# Mutating a minibinder against a cyclic nucleotide-binding domain

The target was a cyclic nucleotide-binding domain-containing protein from Bacteroidota.

Target sequence: MESFIRKNIERTLGEEISSEMLTHLKELSFEKTYDKKEYLVEAGSACNYQFFILEGGCFSYYLSEKGDKNVIQLAIEEYWITDASSYFRDTEAVSTIETLEPTRALLINKENFEKLCRMHPLFDRFFRILLQNSLASLHTRIAKTISEDADHRYKSFSKRNPHFIKRIPQYLIASYLGIKPQSLSRIRKNLY

Starting minibinder sequence: DFFFFFSSSSKGSVSEENIKKMAKYVEKFMKNSGWSLRITLILFLHVGLLTPEQAERIKKRLS

Modelled complex:
Amino acid sequence: MESFIRKNIERTLGEEISSEMLTHLKELSFEKTYDKKEYLVEAGSACNYQFFILEGGCFSYYLSEKGDKNVIQLAIEEYWITDASSYFRDTEAVSTIETLEPTRALLINKENFEKLCRMHPLFDRFFRILLQNSLASLHTRIAKTISEDADHRYKSFSKRNPHFIKRIPQYLIASYLGIKPQSLSRIRKNLY
Amino acid sequence: DFFFFFSSSSKGSVSEENIKKMAKYVEKFMKNSGWSLRITLILFLHVGLLTPEQAERIKKRLS
């Protein structure tokens, strides 16, 4: 068992969870390994999984008309990720999720995830809080892209997220923050 | 400002006044991020800031 998945769930809930819940989570899921630059989800395909990153990292993006990767989410160890539109609406994925490095993930399909929620109401509450926090974070990030300049967005992100700064290539962090590529070098130079 | 944008989106209003205000936020996002109109609307739809009808109205307005 997976102290970091327990830690993620307990941190999110603010309370302890049973070993029975974690055992059922493991029974209803499976592990998969990915090489660098492999897809967990490919846009245009169906996505019926929630992914929990056990080791490594990935990112999700929309592919622009010019072939640029417009980053939506970043995920390293202890992060959950999926294409929410496909997962919740049973439609084709609108985003792609790609690994940054060799990655090991826990996969649980929608049917088994919902079964776990029925077996453990506390897991259902965990997932609600996880989704609420994820949505609030995305809304805040959009608002800051609209109202704050790029230098300020990068500086405050770097202070709050040293774990991403150490692990994620800077051009992906820039895309995640809505910072134009030509501005990134200038912004980083001004910080030092 | 964000509260107004979120409130208007959750009501689903497609009045000319609301569409105009929403379109301004979409434009500001595009300007600051460099994202295209299509990709910006996909994001805003995904996170529930726009309904499909609002997105189509904004698309027509900004096209």

All structures and binding effects described here were predicted by computation, and none should be taken as an experimental result.

## Step 1: Binder position 42

Isoleucine 42, in the binder's third helix and resting against target Tyr62, was mutated to leucine. Note that this left predicted affinity about as it was. Leucine kept the Tyr62 contact, suggesting that either greasy isomer could cover the ring. The starting design remained the running best.

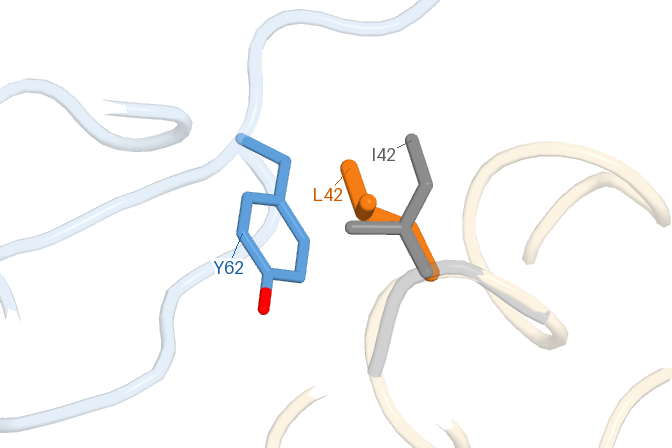
Isoleucine 42 to leucine beside target Tyr62, with the old side chain gray, the new one orange and target residues blue. The close-ups each come from a single predicted structure, whose polar contacts are dashed; a bond that most other predictions lack is treated as absent in the text.

## Step 2: Binder position 29

Phenylalanine 29, in the second helix, lay across target Ile142, Thr145 and Ile146. Following its mutation to proline, the modelled complex was far less stable, and the binder could not be placed reliably. Proline removes a broad hydrophobic ring and disrupts helical hydrogen bonding, and either effect could have been responsible.

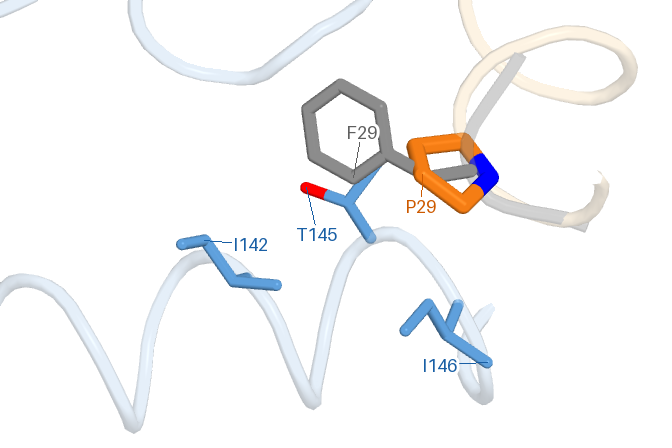
Phenylalanine 29 to proline, overlaid on the earlier pose, with target Ile142, Thr145 and Ile146.

## Step 3: Binder position 36

Serine 36, a loop residue hydrogen-bonded to target Glu65, was mutated to arginine. One would expect this variant to bind much more weakly than the running best. No dependable binding arrangement emerged. A positive charge near glutamate looks attractive, but arginine may have been too bulky for this loop.

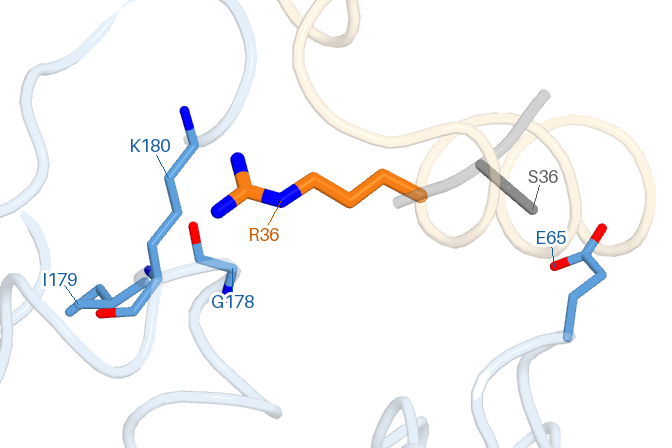
Serine 36 to arginine, overlaid on the earlier pose, with target Glu65, Gly178, Ile179 and Lys180.

## Step 4: Binder positions 6, 46 and 49

The mutations were phenylalanine 6 to threonine, histidine 46 to methionine and leucine 49 to serine. On the target, Phe6 had touched His139 from the first helix, His46 had touched Ala84 from the third, and the loop residue Leu49 had covered His139 and Ile142. Together they sharply weakened predicted affinity and left the binder's placement uncertain. Losing hydrophobic cover around target His139 was a plausible cause, though the mutations could not be separated.

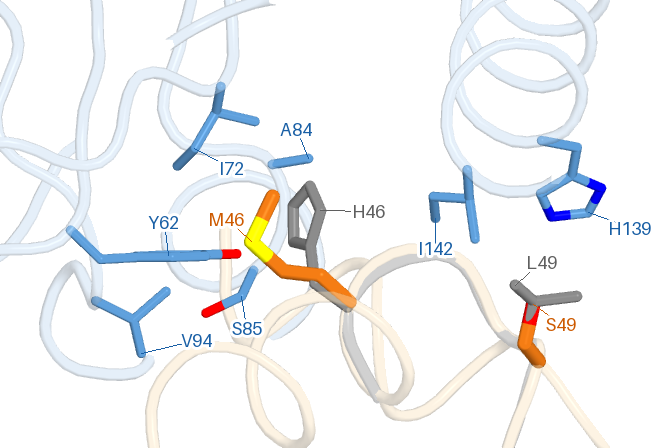
Histidine 46 to methionine and leucine 49 to serine, overlaid on the earlier pose, with target residues including Ala84, His139 and Ile142.

## Step 5: Binder position 5

Phenylalanine 5, in the first helix, had no persistent contact with the target. Following its mutation to leucine, the modelled complex was more stable, and this variant became the running best. Leucine made no persistent contact either, so the contacts did not explain the gain. Its greater preference for helices may have helped the binder's own fold.

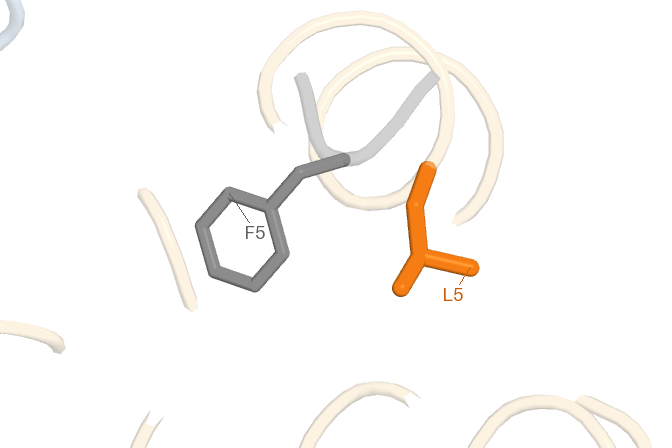
Phenylalanine 5 to leucine, with no target residue near enough to draw.

## Step 6: Binder position 28

Lysine 28, which leaned on target Ile146 from the second helix, was mutated to phenylalanine. This variant would be expected to bind more weakly than the running best. The ring still met Ile146. Elsewhere, binder Phe6 replaced Phe3 against target His139, and binder Arg38 gained a hydrogen bond to the backbone of target Leu63. The added hydrophobic bulk may have shifted the helices unfavorably.

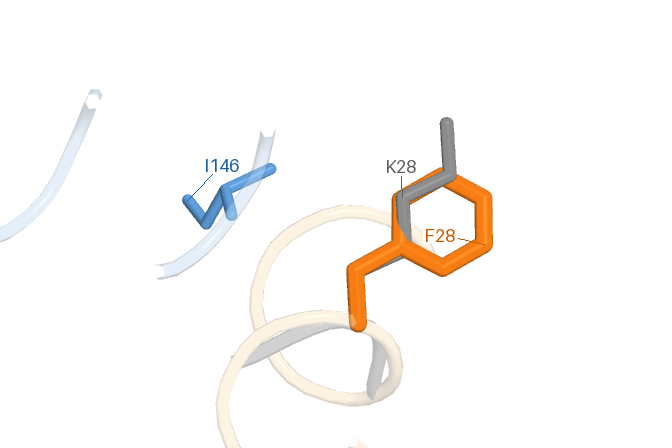
Lysine 28 to phenylalanine beside target Ile146.

## Step 7: Binder positions 3, 39 and 43

This step combined phenylalanine 3 to leucine, isoleucine 39 to glutamate and leucine 43 to tyrosine. Phe3, in the first helix, had touched target His139 and Ala143. In the third helix, Ile39 had met target Tyr62, Ser64 and Asn70, while Leu43 spanned target Tyr62 and Ile142. Note that the combination lowered predicted affinity.

Leu3 kept the old contacts, and Tyr43 additionally reached target Ile72. Glu39 hydrogen-bonded to target Asn70 and the Glu65 backbone, but left Tyr62 and brought its negative charge near Glu65. Binder Ile42 also lost target Tyr62, which His46 now touched. Repulsion and rearranged packing may have outweighed the new bonds.

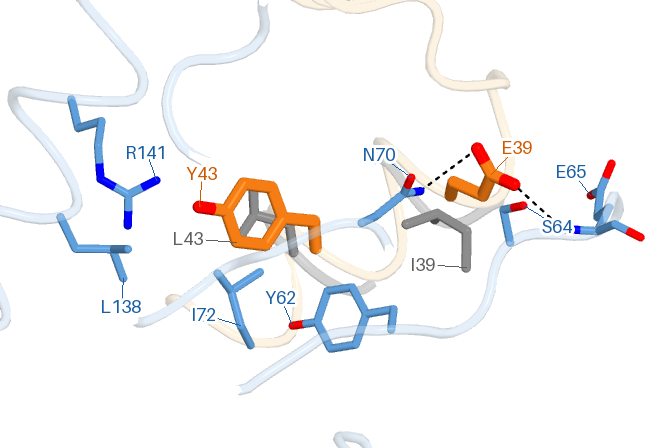
Isoleucine 39 to glutamate and leucine 43 to tyrosine, with target residues including Tyr62, Glu65, Asn70 and Ile72.

## Step 8: Binder positions 2, 3 and 43

The mutations were phenylalanine 2 to methionine, phenylalanine 3 to leucine and leucine 43 to valine. In the running best, Phe2 lay against target Ile142, Ala143 and Ile146, Phe3 against His139 and Ala143, and Leu43 against Tyr62 and Ile142. Following these changes, the modelled complex was much less stable. Met2 and Val43 both fell short of target Ile142, Leu3 lost target His139, and binder Trp35 moved from target Tyr62 to Ile72. The smaller side chains probably left the target's helix poorly covered.

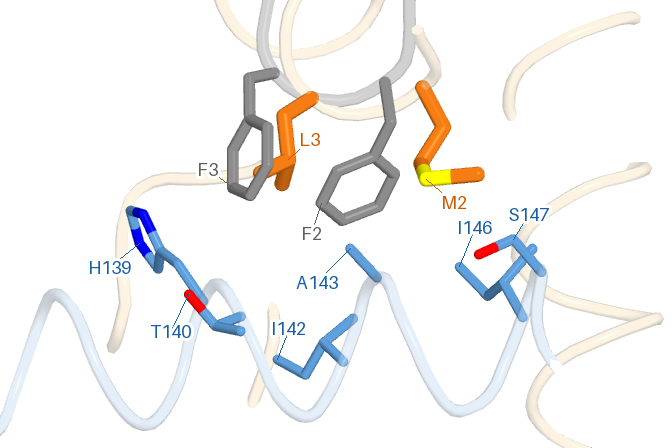
Phenylalanine 2 to methionine and phenylalanine 3 to leucine, with target residues including His139, Ile142, Ala143 and Ile146.

## Step 9: Binder position 2

Phenylalanine 2, the first-helix ring against target Ile142, Ala143 and Ile146, was mutated to valine on its own. One would expect weaker binding than with the running best. Valine only grazed Ala143 and Ile146, suggesting that this position needed reach as well as hydrophobicity.

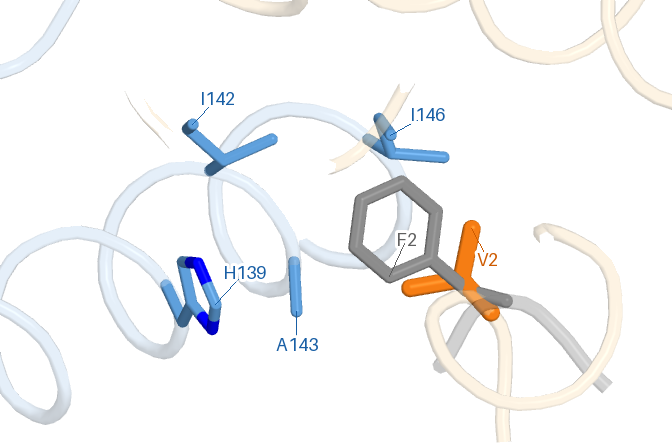
Phenylalanine 2 to valine, with target His139, Ile142, Ala143 and Ile146.

## Step 10: Binder positions 3, 38 and 47

This step made phenylalanine 3 to asparagine, arginine 38 to proline and valine 47 to leucine. Phe3 had covered target His139 and Ala143. In the third helix, Arg38 had formed a salt bridge with target Glu65, and Val47 had touched target Leu138 and His139, hydrogen-bonding to the latter through its backbone. Predicted affinity fell steeply.

Neither Asn3 nor Pro38 held a lasting target contact. Leu47 kept the hydrogen bond and Leu138, but its packing moved from His139 to Ile142. The lost contacts and a proline within a helix could all have contributed.

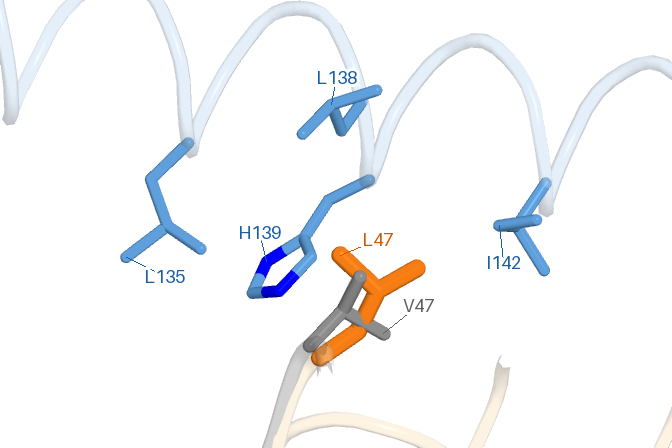
Valine 47 to leucine, with target Leu135, Leu138, His139 and Ile142.

## Step 11: Binder positions 25, 29 and 46

The mutations were tyrosine 25 to leucine, phenylalanine 29 to valine and histidine 46 to methionine. Tyr25, in the second helix, had touched target Ile146, Phe29 had covered target Ile142, Thr145 and Ile146, and His46 had lain against target Val94. Following these mutations, the computed complex was far less stable and had no trustworthy geometry. Removing neighboring aromatic rings probably uncovered target Ile146, although Met46 may also have mattered.

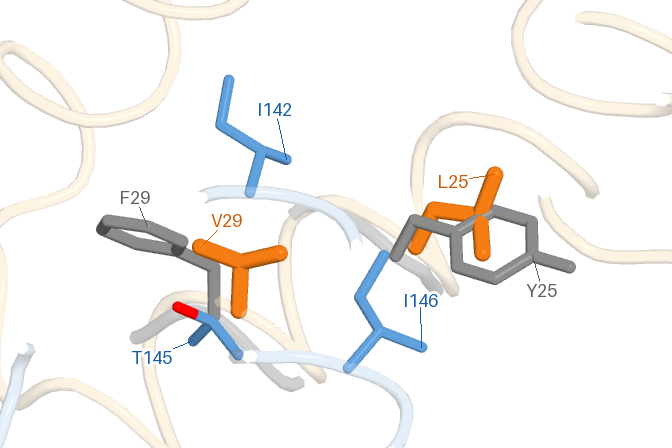
Phenylalanine 29 to valine and tyrosine 25 to leucine, with target Ile142, Thr145 and Ile146.

## Step 12: Binder positions 25, 33 and 42

Here the mutations were tyrosine 25 to aspartate, serine 33 to leucine and isoleucine 42 to tyrosine. The old residues had touched target Ile146, Gly178 and Tyr62, respectively, with Ser33 sitting in the second helix. This variant would be expected to bind far more weakly than the running best.

Asp25 stayed against target Ile146, a poor partner for a charge. Leu33 met target Thr145, and Tyr42 left target Tyr62 to touch Val94 and hydrogen-bond to Ser85. Binder Phe2 lost target Ile146 and Phe3 lost its contacts, suggesting that the combination displaced the first helix too.

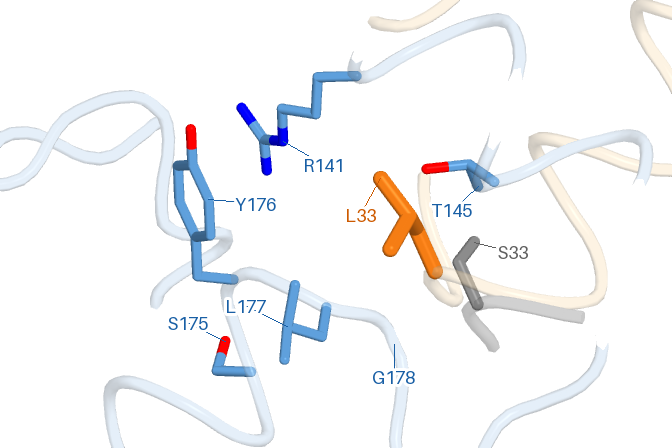
Serine 33 to leucine, with target residues including Thr145 and Gly178.

## Step 13: Binder positions 28, 29 and 49

This step combined lysine 28 to serine, phenylalanine 29 to isoleucine and leucine 49 to phenylalanine. Lys28 had touched target Ile146, Phe29 target Ile142, Thr145 and Ile146, and Leu49 target His139 and Ile142. Note that the set greatly weakened predicted affinity, and the binder's position could not be established. Loss of the Phe29 ring was again a suspect, but any of the mutations could have disturbed packing along this target helix.

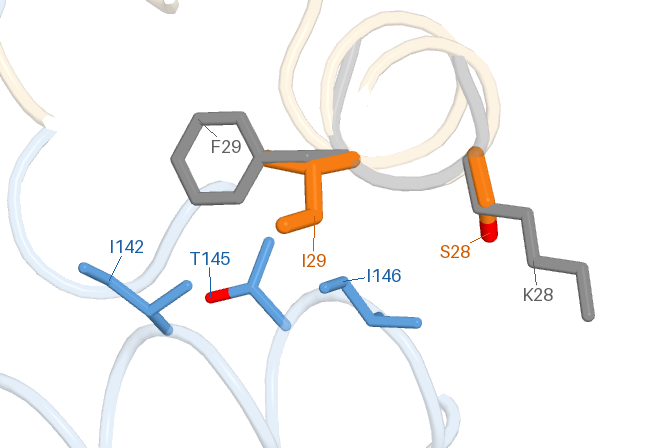
Phenylalanine 29 to isoleucine and lysine 28 to serine, overlaid on the earlier pose, with target Ile142, Thr145 and Ile146.

## Step 14: Binder position 6

Phenylalanine 6, which had no persistent target contact in the running best, was mutated to threonine. Following this change, the modelled complex was about equally stable, and the running best was retained. Threonine also stayed clear of the target. This hinted that the loss in step 4 came from positions 46 or 49, although that step had used the starting design.

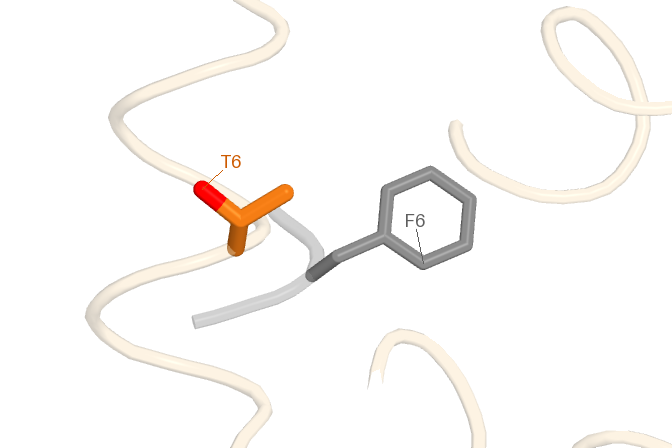
Phenylalanine 6 to threonine, with no target residue within drawing range.

## Step 15: Binder position 49

Leucine 49, the loop residue against target His139 and Ile142, was mutated to glutamine. One would expect this variant to bind much more weakly than the running best. Glutamine hydrogen-bonded to His139 but gave up leucine's packing, while binder Val47 came against target Ile142. The hydrogen bond was apparently poor compensation for a well-fitted hydrophobic side chain.

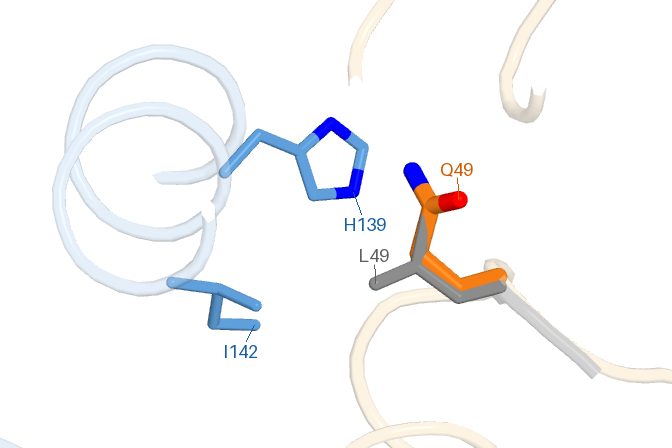
Leucine 49 to glutamine, with target His139 and Ile142.

## Step 16: Binder positions 3, 46 and 49

The mutations were phenylalanine 3 to valine, histidine 46 to leucine and leucine 49 to methionine. On the target, Phe3 had covered His139 and Ala143, His46 had touched Val94, and Leu49 had met His139 and Ile142. Together the mutations reduced predicted affinity.

Val3 moved to target Leu135, Leu46 only brushed target Tyr62, Ile72, Ala84 and Leu138, and Met49 kept Ile142 alone. All were hydrophobic, yet none covered target His139, so shape probably mattered alongside chemistry.

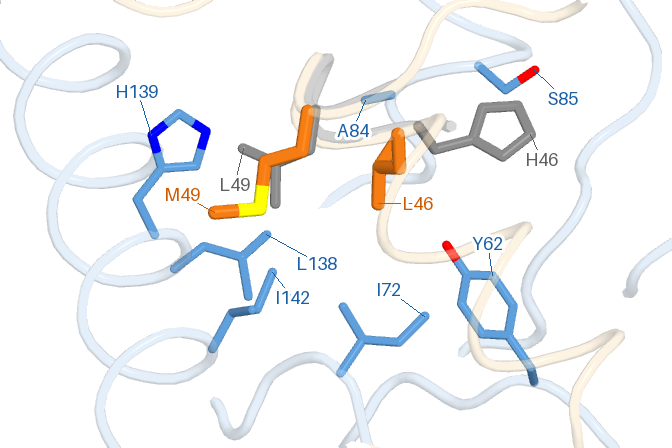
Histidine 46 to leucine and leucine 49 to methionine, with target residues including Tyr62, Ala84, His139 and Ile142.

## Step 17: Binder positions 36, 39 and 44

This step made serine 36 to aspartate, isoleucine 39 to asparagine and phenylalanine 44 to tryptophan. Ser36 had no persistent target contact in the running best, Ile39 lay against target Tyr62, Ser64 and Asn70, and Phe44 touched target Ile142 from the third helix. Following these mutations, the modelled complex was more stable, and the variant became the running best.

Asp36 touched target Ser64 and hydrogen-bonded to the Glu65 backbone, despite the nearby like charge. Asn39 kept target Tyr62 and hydrogen-bonded to Asn70 and the Leu63 backbone. Trp44 extended from target Ile142 to Ile146. Binder Arg38 traded its salt bridge for a hydrogen bond to the target's Leu63 backbone, and binder Val47 reached target Leu135. Short polar groups plausibly suited the target's strands and loop, and the larger ring its helix, but no mutation could be credited alone.

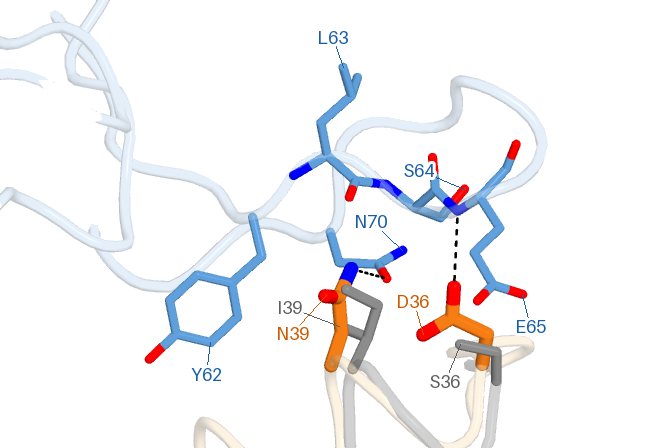
Isoleucine 39 to asparagine and serine 36 to aspartate, with target Tyr62, Leu63, Ser64, Glu65 and Asn70.

## Step 18: Binder positions 29, 42 and 43

The mutations were phenylalanine 29 to methionine, isoleucine 42 to valine and leucine 43 to tyrosine. Phe29 had covered target Ile142, Thr145 and Ile146, Ile42 had touched target Tyr62, and Leu43 had spanned target Tyr62 and Ile142. One would expect far weaker binding than with the running best.

Met29 only skimmed the old partners, and Val42 kept target Tyr62. Tyr43 added target Ile72, Leu138 and a hydrogen bond to Arg141, but binder Asp36 lost target Ser64 and binder Val47 lost target Leu135. Looser packing at 29 and crowding at 43 may have outweighed the additions.

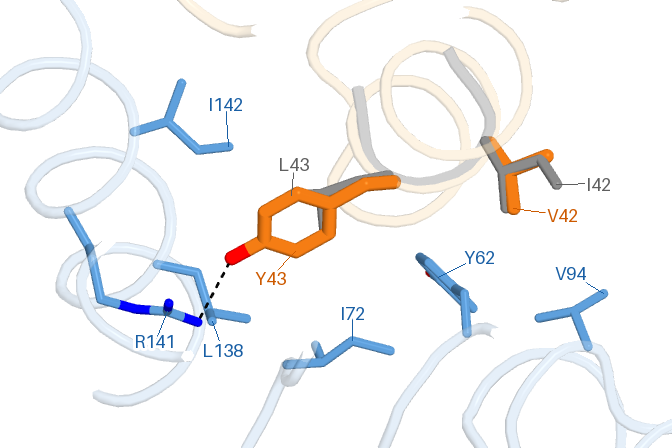
Leucine 43 to tyrosine and isoleucine 42 to valine, with target residues including Tyr62, Ile72, Leu138, Arg141 and Ile142.

## The best design overall

The variant from step 17 was the best, carrying phenylalanine 5 to leucine, serine 36 to aspartate, isoleucine 39 to asparagine and phenylalanine 44 to tryptophan. Its interface was modelled with confidence, and it was predicted to bind more tightly than the starting design.

Final sequence: DFFFLFSSSSKGSVSEENIKKMAKYVEKFMKNSGWDLRNTLILWLHVGLLTPEQAERIKKRLS

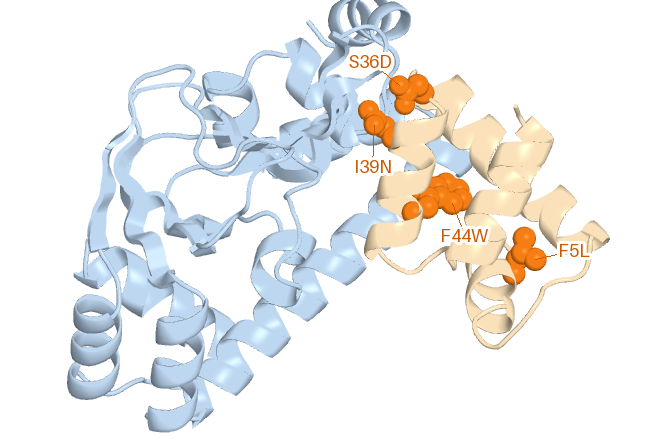
The whole final complex, with the target pale blue, the binder pale orange and side chains differing from the start as orange spheres.

## What the predictions favored

The predictions favored close hydrophobic cover of the target helix from Leu135 to Ile146. The binder supplied aromatic rings at 2, 3, 25, 29 and 44, and aliphatic side chains at 43, 47 and 49. Single mutations supported Phe2, Phe29 and Leu49 most directly, and every variant lacking Phe29 fared far worse. Lysine was preferred to phenylalanine at 28, so extra hydrophobicity was not always rewarded.

Around target Tyr62 to Asn70, the favored design combined packing from binder Trp35, Ile42 and Leu43 with hydrogen bonds from Asp36, Arg38 and Asn39. Asp36, Asn39 and Trp44 were supported only as a group. Position 42 accepted leucine, position 6 accepted threonine, and leucine was preferred at 5, away from the target.

The predictions argued against proline in the binding helices, a small side chain at 2, polar residues at 49 and arginine at 36. Glutamate at 39, tyrosine at 43 and replacements for His46 appeared only in losing combinations, which was weaker evidence against them. New hydrogen bonds generally did not rescue variants that gave up well-fitted hydrophobic contacts.